User: What surface does my 66-residue minibinder cover? Its target is a reverse transcriptase Ty1/copia-type domain-containing protein from Pentapetalae, possibly just one domain.

Target: MTTATPATTPMCATTPLTLHTGTPLPDPTEYRATVGSLQYLSLTCPDISYAVNKLSQYMHRSTTDHWTAVKRILRYLVGTHTNGLFFSTQNTPSLHAFTDADWAGDKDDYMSTGAYLVYYGSHPIAWSSKKQSGIARSSTEAEYRSVANTTAEVTWIKSLLTELGIKTTTAPAIYCDNKGATYLCANPMFHSRMKHLALDYHFVRNHVQAGNIRVSHIHSSDQLADALTKPLSRPLFHTLRVKIGLATPRPS

Starting binder: DKELRRIIAKVVEKLLKLYMEGKIPDKFLATVMRLALIFAGEKIEHVPPTKEGIKKTIKEFLKKLE

Structure prediction before any mutation:
Amino acid sequence: MTTATPATTPMCATTPLTLHTGTPLPDPTEYRATVGSLQYLSLTCPDISYAVNKLSQYMHRSTTDHWTAVKRILRYLVGTHTNGLFFSTQNTPSLHAFTDADWAGDKDDYMSTGAYLVYYGSHPIAWSSKKQSGIARSSTEAEYRSVANTTAEVTWIKSLLTELGIKTTTAPAIYCDNKGATYLCANPMFHSRMKHLALDYHFVRNHVQAGNIRVSHIHSSDQLADALTKPLSRPLFHTLRVKIGLATPRPS
Amino acid sequence: DKELRRIIAKVVEKLLKLYMEGKIPDKFLATVMRLALIFAGEKIEHVPPTKEGIKKTIKEFLKKLE
């Protein structure tokens, strides 16, 4: 039990996980119970969010390979159980978010994974990693859907801050590393080319035009949400985990 | 700030009730609690990964604000 070697990342980046790899589990009860508990842990652990979301997609048909991947998350948690998010009273009054999508990353059905991280000052306060509900025809479309989902999250958080009497001085920034998606957020002239995304397009455009959000381009090395859209190599994953704000608690 | 802590307590108490009635998702409540902790200047230990564990933790937080 305590002799298991800790994993350095929650999911292997080199071996893709698909619906049909491995042998169906004769009794999936332990798989379902373990993944259910991990879903609650992902409420406090942004670093496992992608892996848990991916494995939750196999609850109806879980295999030995899927179970091995669940055990890897557990081995990762053994090595990182002292890491956590820190809260500080010293905070700048800013609301901002990172949003990303891994276009067609699912090898079974080519659906995309969208993700976001929302910050108040230096503190991550909301995050998500979720398979998109429709096929995106390009990386720009996948990213735009993620911008739309992030806009909804940021907007209700802004509303909550207002109800608490907390003023913010500028429109929340949503950071995205896709230049095409950034351009579409700023320019209505591409509306007819976005026919299949019309609801998301109008939603984002309305909020940008009203000054409720702003969408800004960032360099891909600063895209913190990458850790939530795809499995990453150890060096990249470690770098982004530090930037997200996960740290080992100091002894008291 | 005493008035801010009182406002936070009212919002959290109402949202906990809605959460236990199944009217708001876990993720929504978690985000509200993170903001509440930031502005109240309080700390919460890691929450057991169950609905009842979340409920008990929030009730303890509310007592700290009284």
């Amino acid at each position: 039990m305590t002799t298991a070697t800790p994993a350095t990342t929650p999911m292997c980046a080199t071996t893709p996980l698909t619906l049909h790899t491995g042998t169906p589990l004769p009794d999936p009860t332990e798989y379902r119970a373990t993944v259910g508990s991990l879903q609650y842990l992902s409420l406090t652990c942004p670093d496992i969010s992608y892996a848990v979301n991916k494995l939750s997609q196999y609850m109806h048909r879980s295999t030995t390979d899927h179970w091995t991947a669940v055990k890897r998350i557990l081995r990762y948690l053994v090595g990182t159980h002292t890491n956590g998010l820190f809260f500080s009273t010293q905070n700048t009054p800013s609301l901002h978010a990172f949003t990303d999508a891994d276009w067609a990353g699912d090898k079974d059905d080519y659906m995309s994974t969208g993700a976001y991280l929302v910050y108040y000052g230096s503190h991550p306060i909301a995050w998500s990693s979720k398979k998109q509900s429709g096929i995106a025809r390009s990386s720009t479309e996948a990213e735009y859907r993620s911008v739309a989902n992030t806009t909804a999250e940021v907007t209700w958080i802004k509303s909550l801050l207002t109800e608490l009497g907390i003023k913010t001085t500028t429109a929340p920034a949503i950071y995205c590393d896709n230049k095409g998606a950034t351009y579409l957020c700023a320019n209505p002239m591409f509306h007819s080319r976005m026919k299949h995304l019309a609801l998301d397009y109008h939603f984002v455009r309305n909020h940008v035009q009203a000054g409720n959000i702003r969408v800004s381009h960032i360099h891909s090395s600063d895209q913190l949400a990458d850790a939530l859209t795809k499995p990453l190599s150890r060096p990249l994953f470690h770098t982004l985990r530090v930037k997200i704000g996960l740290a080992t608690p100091r002894p008291s | 700030d005493k008035e801010l802590r009182r406002i936070i307590a009212k919002v959290v108490e109402k949202l906990l009730k809605l959460y236990m009635e199944g009217k708001i998702p876990d993720k929504f409540l978690a985000t509200v609690m993170r903001l509440a902790l930031i502005f109240a200047g309080e700390k919460i230990e890691h929450v057991p990964p169950t609905k009842e564990g979340i409920k008990k933790t929030i009730k303890e937080f509310l007592k700290k604000l009284e």

Advisor: It covers a largely hydrophobic patch comprising the target's helix from W156 to L164, strands around Y120 and I125, and helical Y40 and L43. Every structure and outcome here is computed rather than measured. Each design is compared with the baseline, the best so far.

User: So if I introduce I7→V, T31→L and R34→D into the binder, does binding go down?

Advisor: Yes, predicted binding drops sharply. In helix 2, T31 and R34 originally hydrogen-bond to the backbone of target I125, while I7 in helix 1 meets target L164. The variant cannot be placed reliably, and no single edit can be blamed.

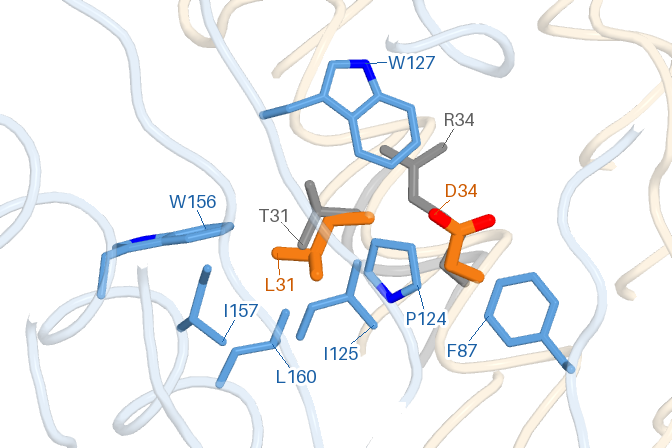
R34→D and T31→L near target I125 and W156, with old side chains gray, new ones orange and target residues blue. These views use one predicted model apiece and draw its polar contacts as dashes; only those that persist from model to model count as bonds in the text.

User: With L4→F, I8→T and K27→E, is the complex more or less stable?

Advisor: Less stable, by prediction, with no dependable binding geometry. In the baseline, L4 meets target I166, I8 grazes target L164, and K27 hydrogen-bonds to target Y116. The charge reversal may contribute.

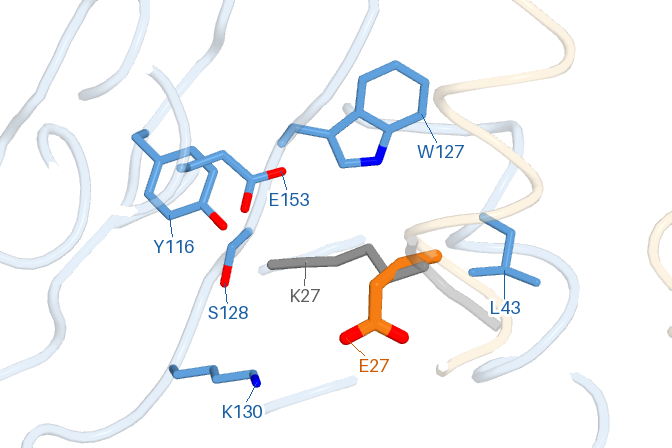
K27→E near target Y116 and E153.

User: What happens to binding with R34→N, F39→I and G41→A?

Advisor: It likely falls steeply, and the new contacts are uncertain. Shorter side chains may miss the target backbone that R34 reaches and the target patch of Y120, L161 and I166 that F39 covers. Loop residue G41 only skims target T89.

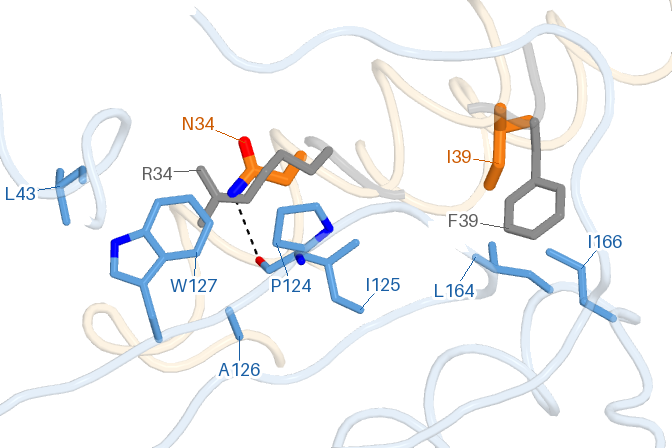
R34→N and F39→I near target I125 and I166.

User: Quick q: do D26→V, F28→K and V47→L improve binding?

Advisor: Yes, predicted binding rises greatly, making this the baseline. V26 gives up a hydrogen bond to target Y40 but offers target L43 a nonpolar neighbor. K28 still lies against target W156 and adds a salt bridge to target E153. Loop residue L47 now brushes the target, and binder K14 pairs with target E163. Better charge matching plausibly helps, though no edit is isolated.

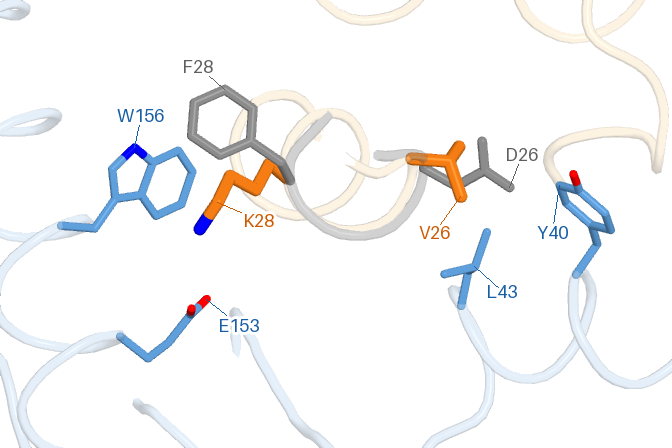
D26→V and F28→K near target L43, E153 and W156.

User: If I introduce V11→N, does binding go down?

Advisor: Yes, it is predicted to drop. Valine in helix 1 rests against target E163 and L164, whereas polar asparagine hardly engages them, suggesting that nonpolar contact matters here.

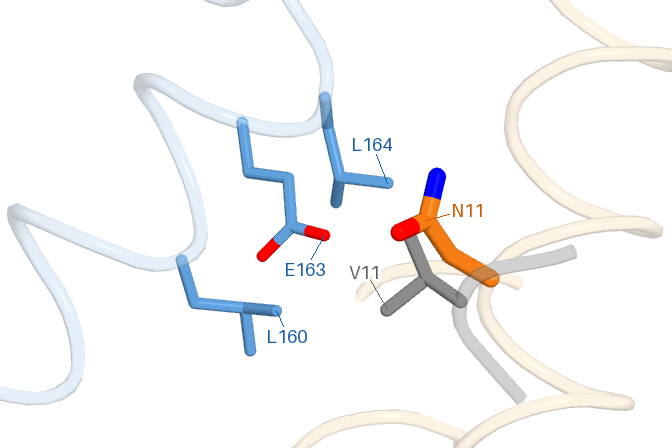
V11→N near target E163 and L164.

User: Do L16→E, K28→E and F39→L leave the complex more or less stable?

Advisor: Much less stable, as modelled. E28 loses the salt bridge and probably repels target E153, while L39 loses target L161. Binder position 16 has no lasting contact either way.

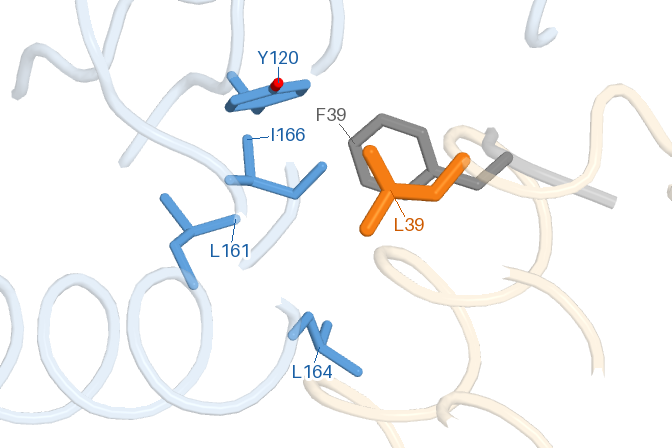
F39→L near target Y120 and L161.

User: What happens with K27→L, R34→P and I54→R?

Advisor: Binding likely plunges, with no trustworthy placement. Proline cannot reproduce R34's hydrogen bonds and may distort helix 2. K27's contact with target L43 and I54's with target Y40 are also at risk.

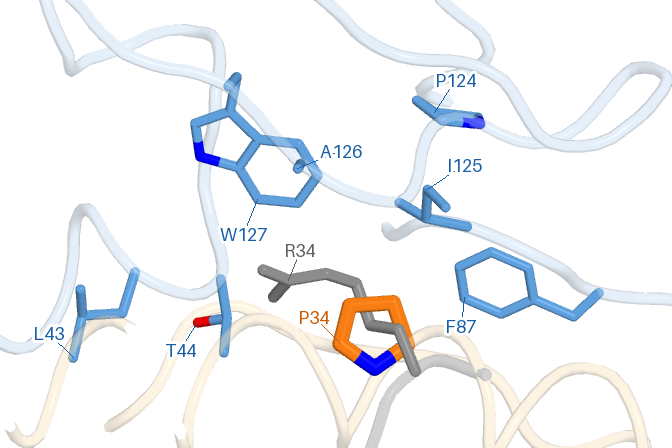
R34→P near target L43 and I125.

User: Does L15→F make it bind better?

Advisor: Yes, computed binding goes up, and this becomes the baseline. Leucine in helix 1 scarcely reaches target L160. The larger ring settles against both that residue and target W156, apparently filling spare hydrophobic space.

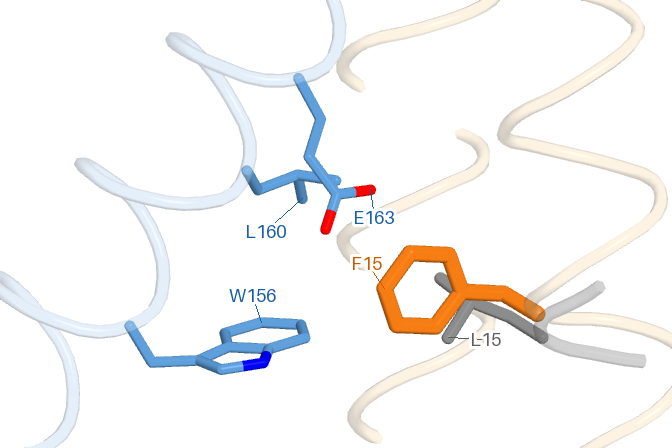
L15→F near target W156 and L160.

User: If I add V11→I, T31→I and H46→P, does binding go down?

Advisor: No, it is predicted to hold steady, so the baseline stays. I11 keeps valine's partners, and P46 loses a faint loop contact. I31 trades its hydrogen bond for contact with target A126, which may compensate.

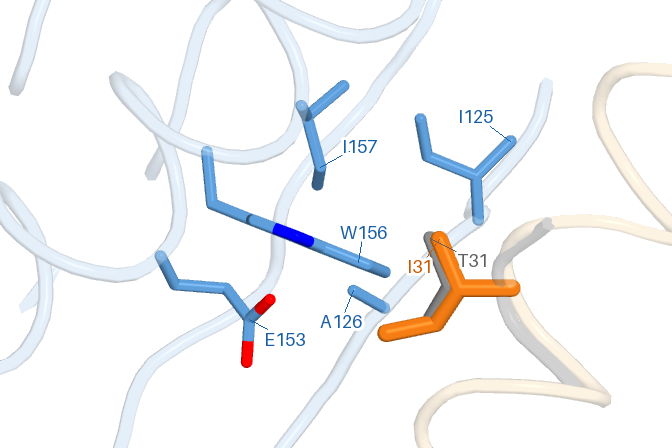
T31→I near target I125 and A126.

User: With K27→I, L35→V and I38→F, is the complex more or less stable?

Advisor: About equally stable in the model, so these are not kept. I27 loses hydrogen bonds to target W127 and S128, and the smaller V35 loses target Y120 and L161. F38 picks up that tyrosine, perhaps offsetting the losses.

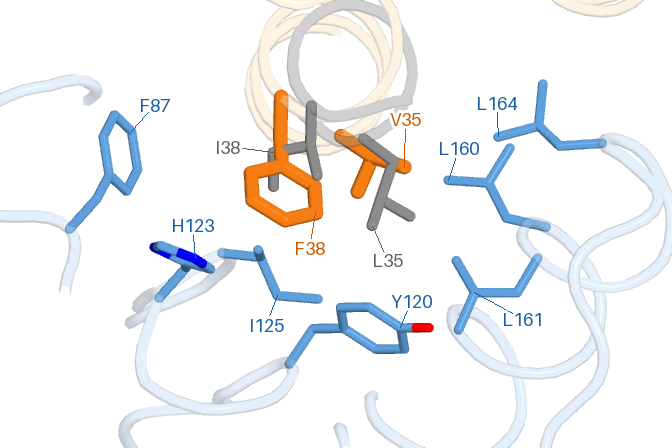
L35→V and I38→F near target Y120, H123 and L161.

User: What happens in the M33→L, F39→L and H46→P variant?

Advisor: Binding likely stays put, as does the baseline. L39 loses target L161 but retains its other partners, while binder positions 33 and 46 make little or no contact. This tolerance suggests that F39→L's earlier companions, K28→E and L16→E, account for that drop, although the baseline differs.

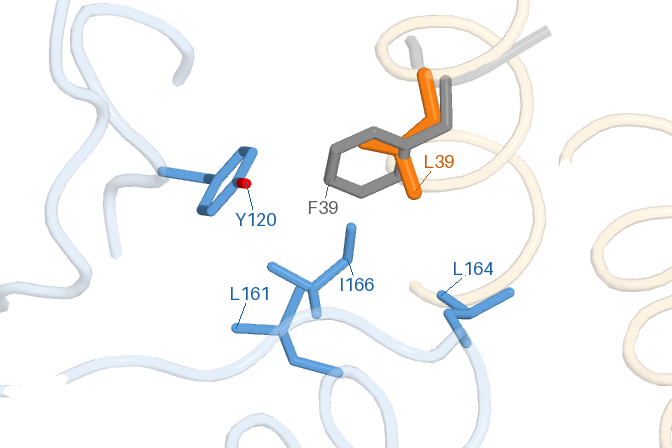
F39→L near target Y120, L164 and I166.

User: Quick q: do V11→R and L35→H improve binding?

Advisor: No, predicted binding is far worse. R11 gains a salt bridge to target E163, but binder K14 loses its own. H35 leaves target Y120 and I125 and puts a polar ring among leucines, probably a poor match.

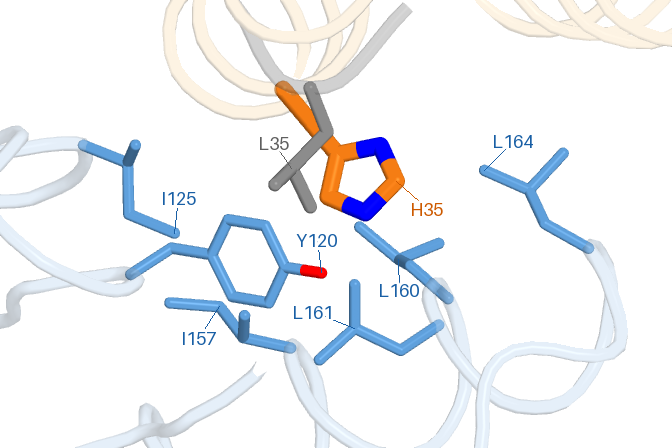
L35→H near target I125, L160 and L161.

User: If I introduce R34→L and I44→Y, does binding go down?

Advisor: No, it is expected to hold, leaving the baseline unchanged. L34 forfeits the hydrogen bonds but lies against target F87, I125 and W127, and loop residue Y44 adds target T44. Hydrophobic contact may substitute for arginine's bonds, possibly helped by binder K27's new salt bridge to target E153.

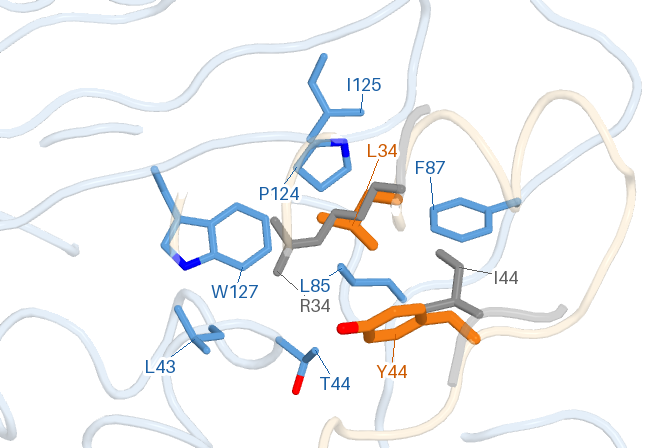
R34→L and I44→Y near target T44, F87 and W127.

User: With I7→Y, R34→Y and P49→W, is the complex more or less stable?

Advisor: Less stable, by prediction. Y7 only grazes target L164, and W49 shifts from target Y40 to L41. Y34 touches more residues but loses the hydrogen bond to target I125, so added bulk need not mean a better fit.

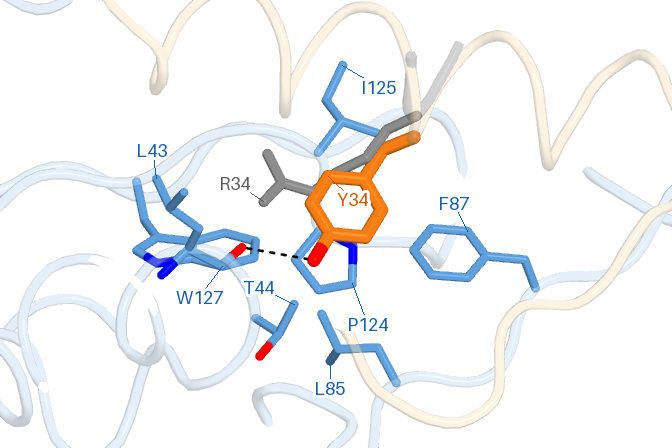
R34→Y near target L43, F87 and I125.

User: What happens with K27→I and F39→W?

Advisor: Binding likely falls sharply. I27 again sheds hydrogen bonds, while W39 gains one to target Y120 but loses target L161 and L164. Since K27→I is tolerated in another combination, an oversized tryptophan is the likelier cause.

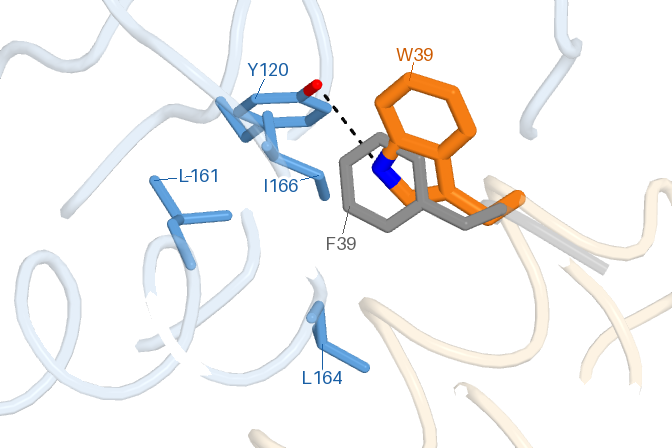
F39→W near target Y120, L161 and L164.

User: Does H46→P alone make it bind better?

Advisor: No, predicted binding stays about the same, and the baseline stands. The loop histidine only brushes target T44, so losing that contact seems to cost little.

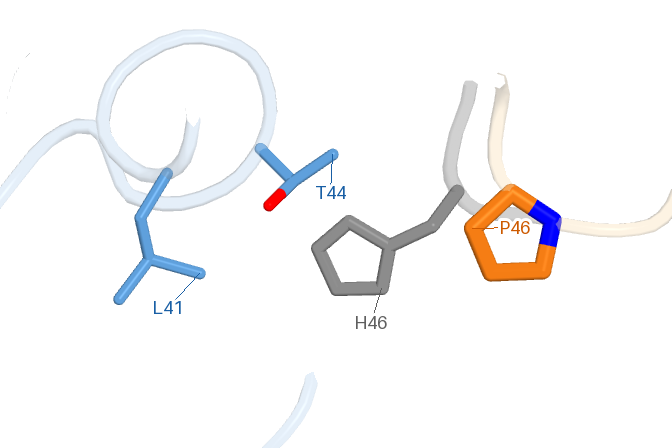
H46→P near target L41 and T44.

User: If I introduce F15→Y and L37→Y, does binding go down?

Advisor: No, predicted binding goes up, and both edits are kept. Y15 loses target W156, retains target L160 and hydrogen-bonds to target E163. Binder position 37 has no lasting contact before or after, so Y15's hydroxyl is a plausible but unproven explanation.

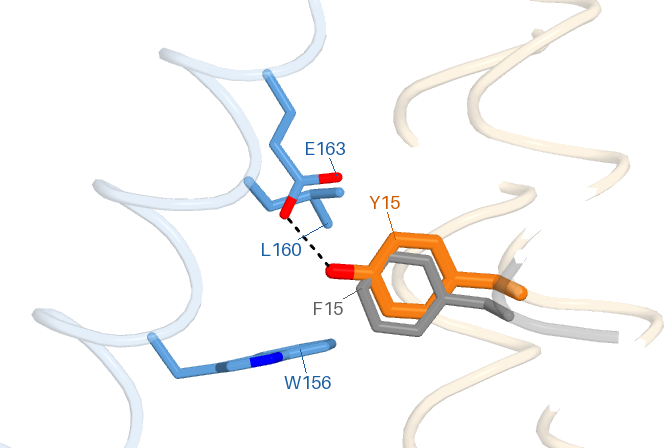
F15→Y near target W156, L160 and E163.

User: Which design ranks best overall?

Advisor: The one carrying L15→Y, D26→V, F28→K, L37→Y and V47→L, predicted to bind far better than the start: DKELRRIIAKVVEKYLKLYMEGKIPVKKLATVMRLAYIFAGEKIEHLPPTKEGIKKTIKEFLKKLE

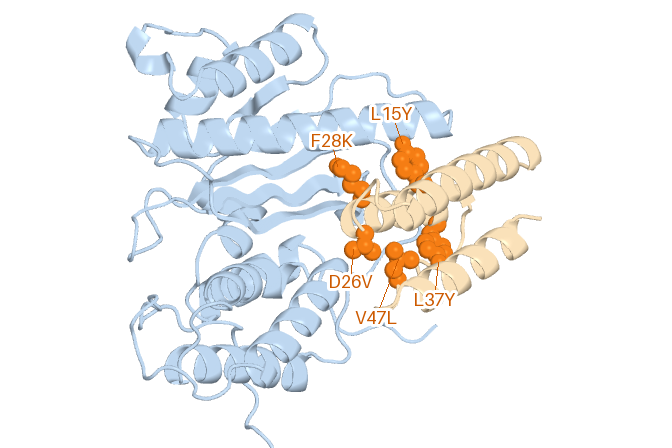
The final complex, with the target pale blue, the binder pale orange and side chains that differ from the start as orange spheres.

User: What does this target want from a binder?

Advisor: The predictions favor a hydrophobic center, with binder V32, L35 and F39 covering target W156, L160, L161 and Y120. Helix 1 adds valine or isoleucine at 11 and an aromatic ring at 15. Around these, binder K14 and K28 pair with target E163 and E153, and binder V26 meets target L43. Binder T31 and R34 hydrogen-bond to the target's backbone, though isoleucine and leucine, respectively, are tolerated in combinations.

The predictions disfavor asparagine at binder position 11. Less certainly, because the edits come in groups, they argue against glutamate at 27 or 28, aspartate, asparagine or proline at 34, histidine at 35 and tryptophan at 39.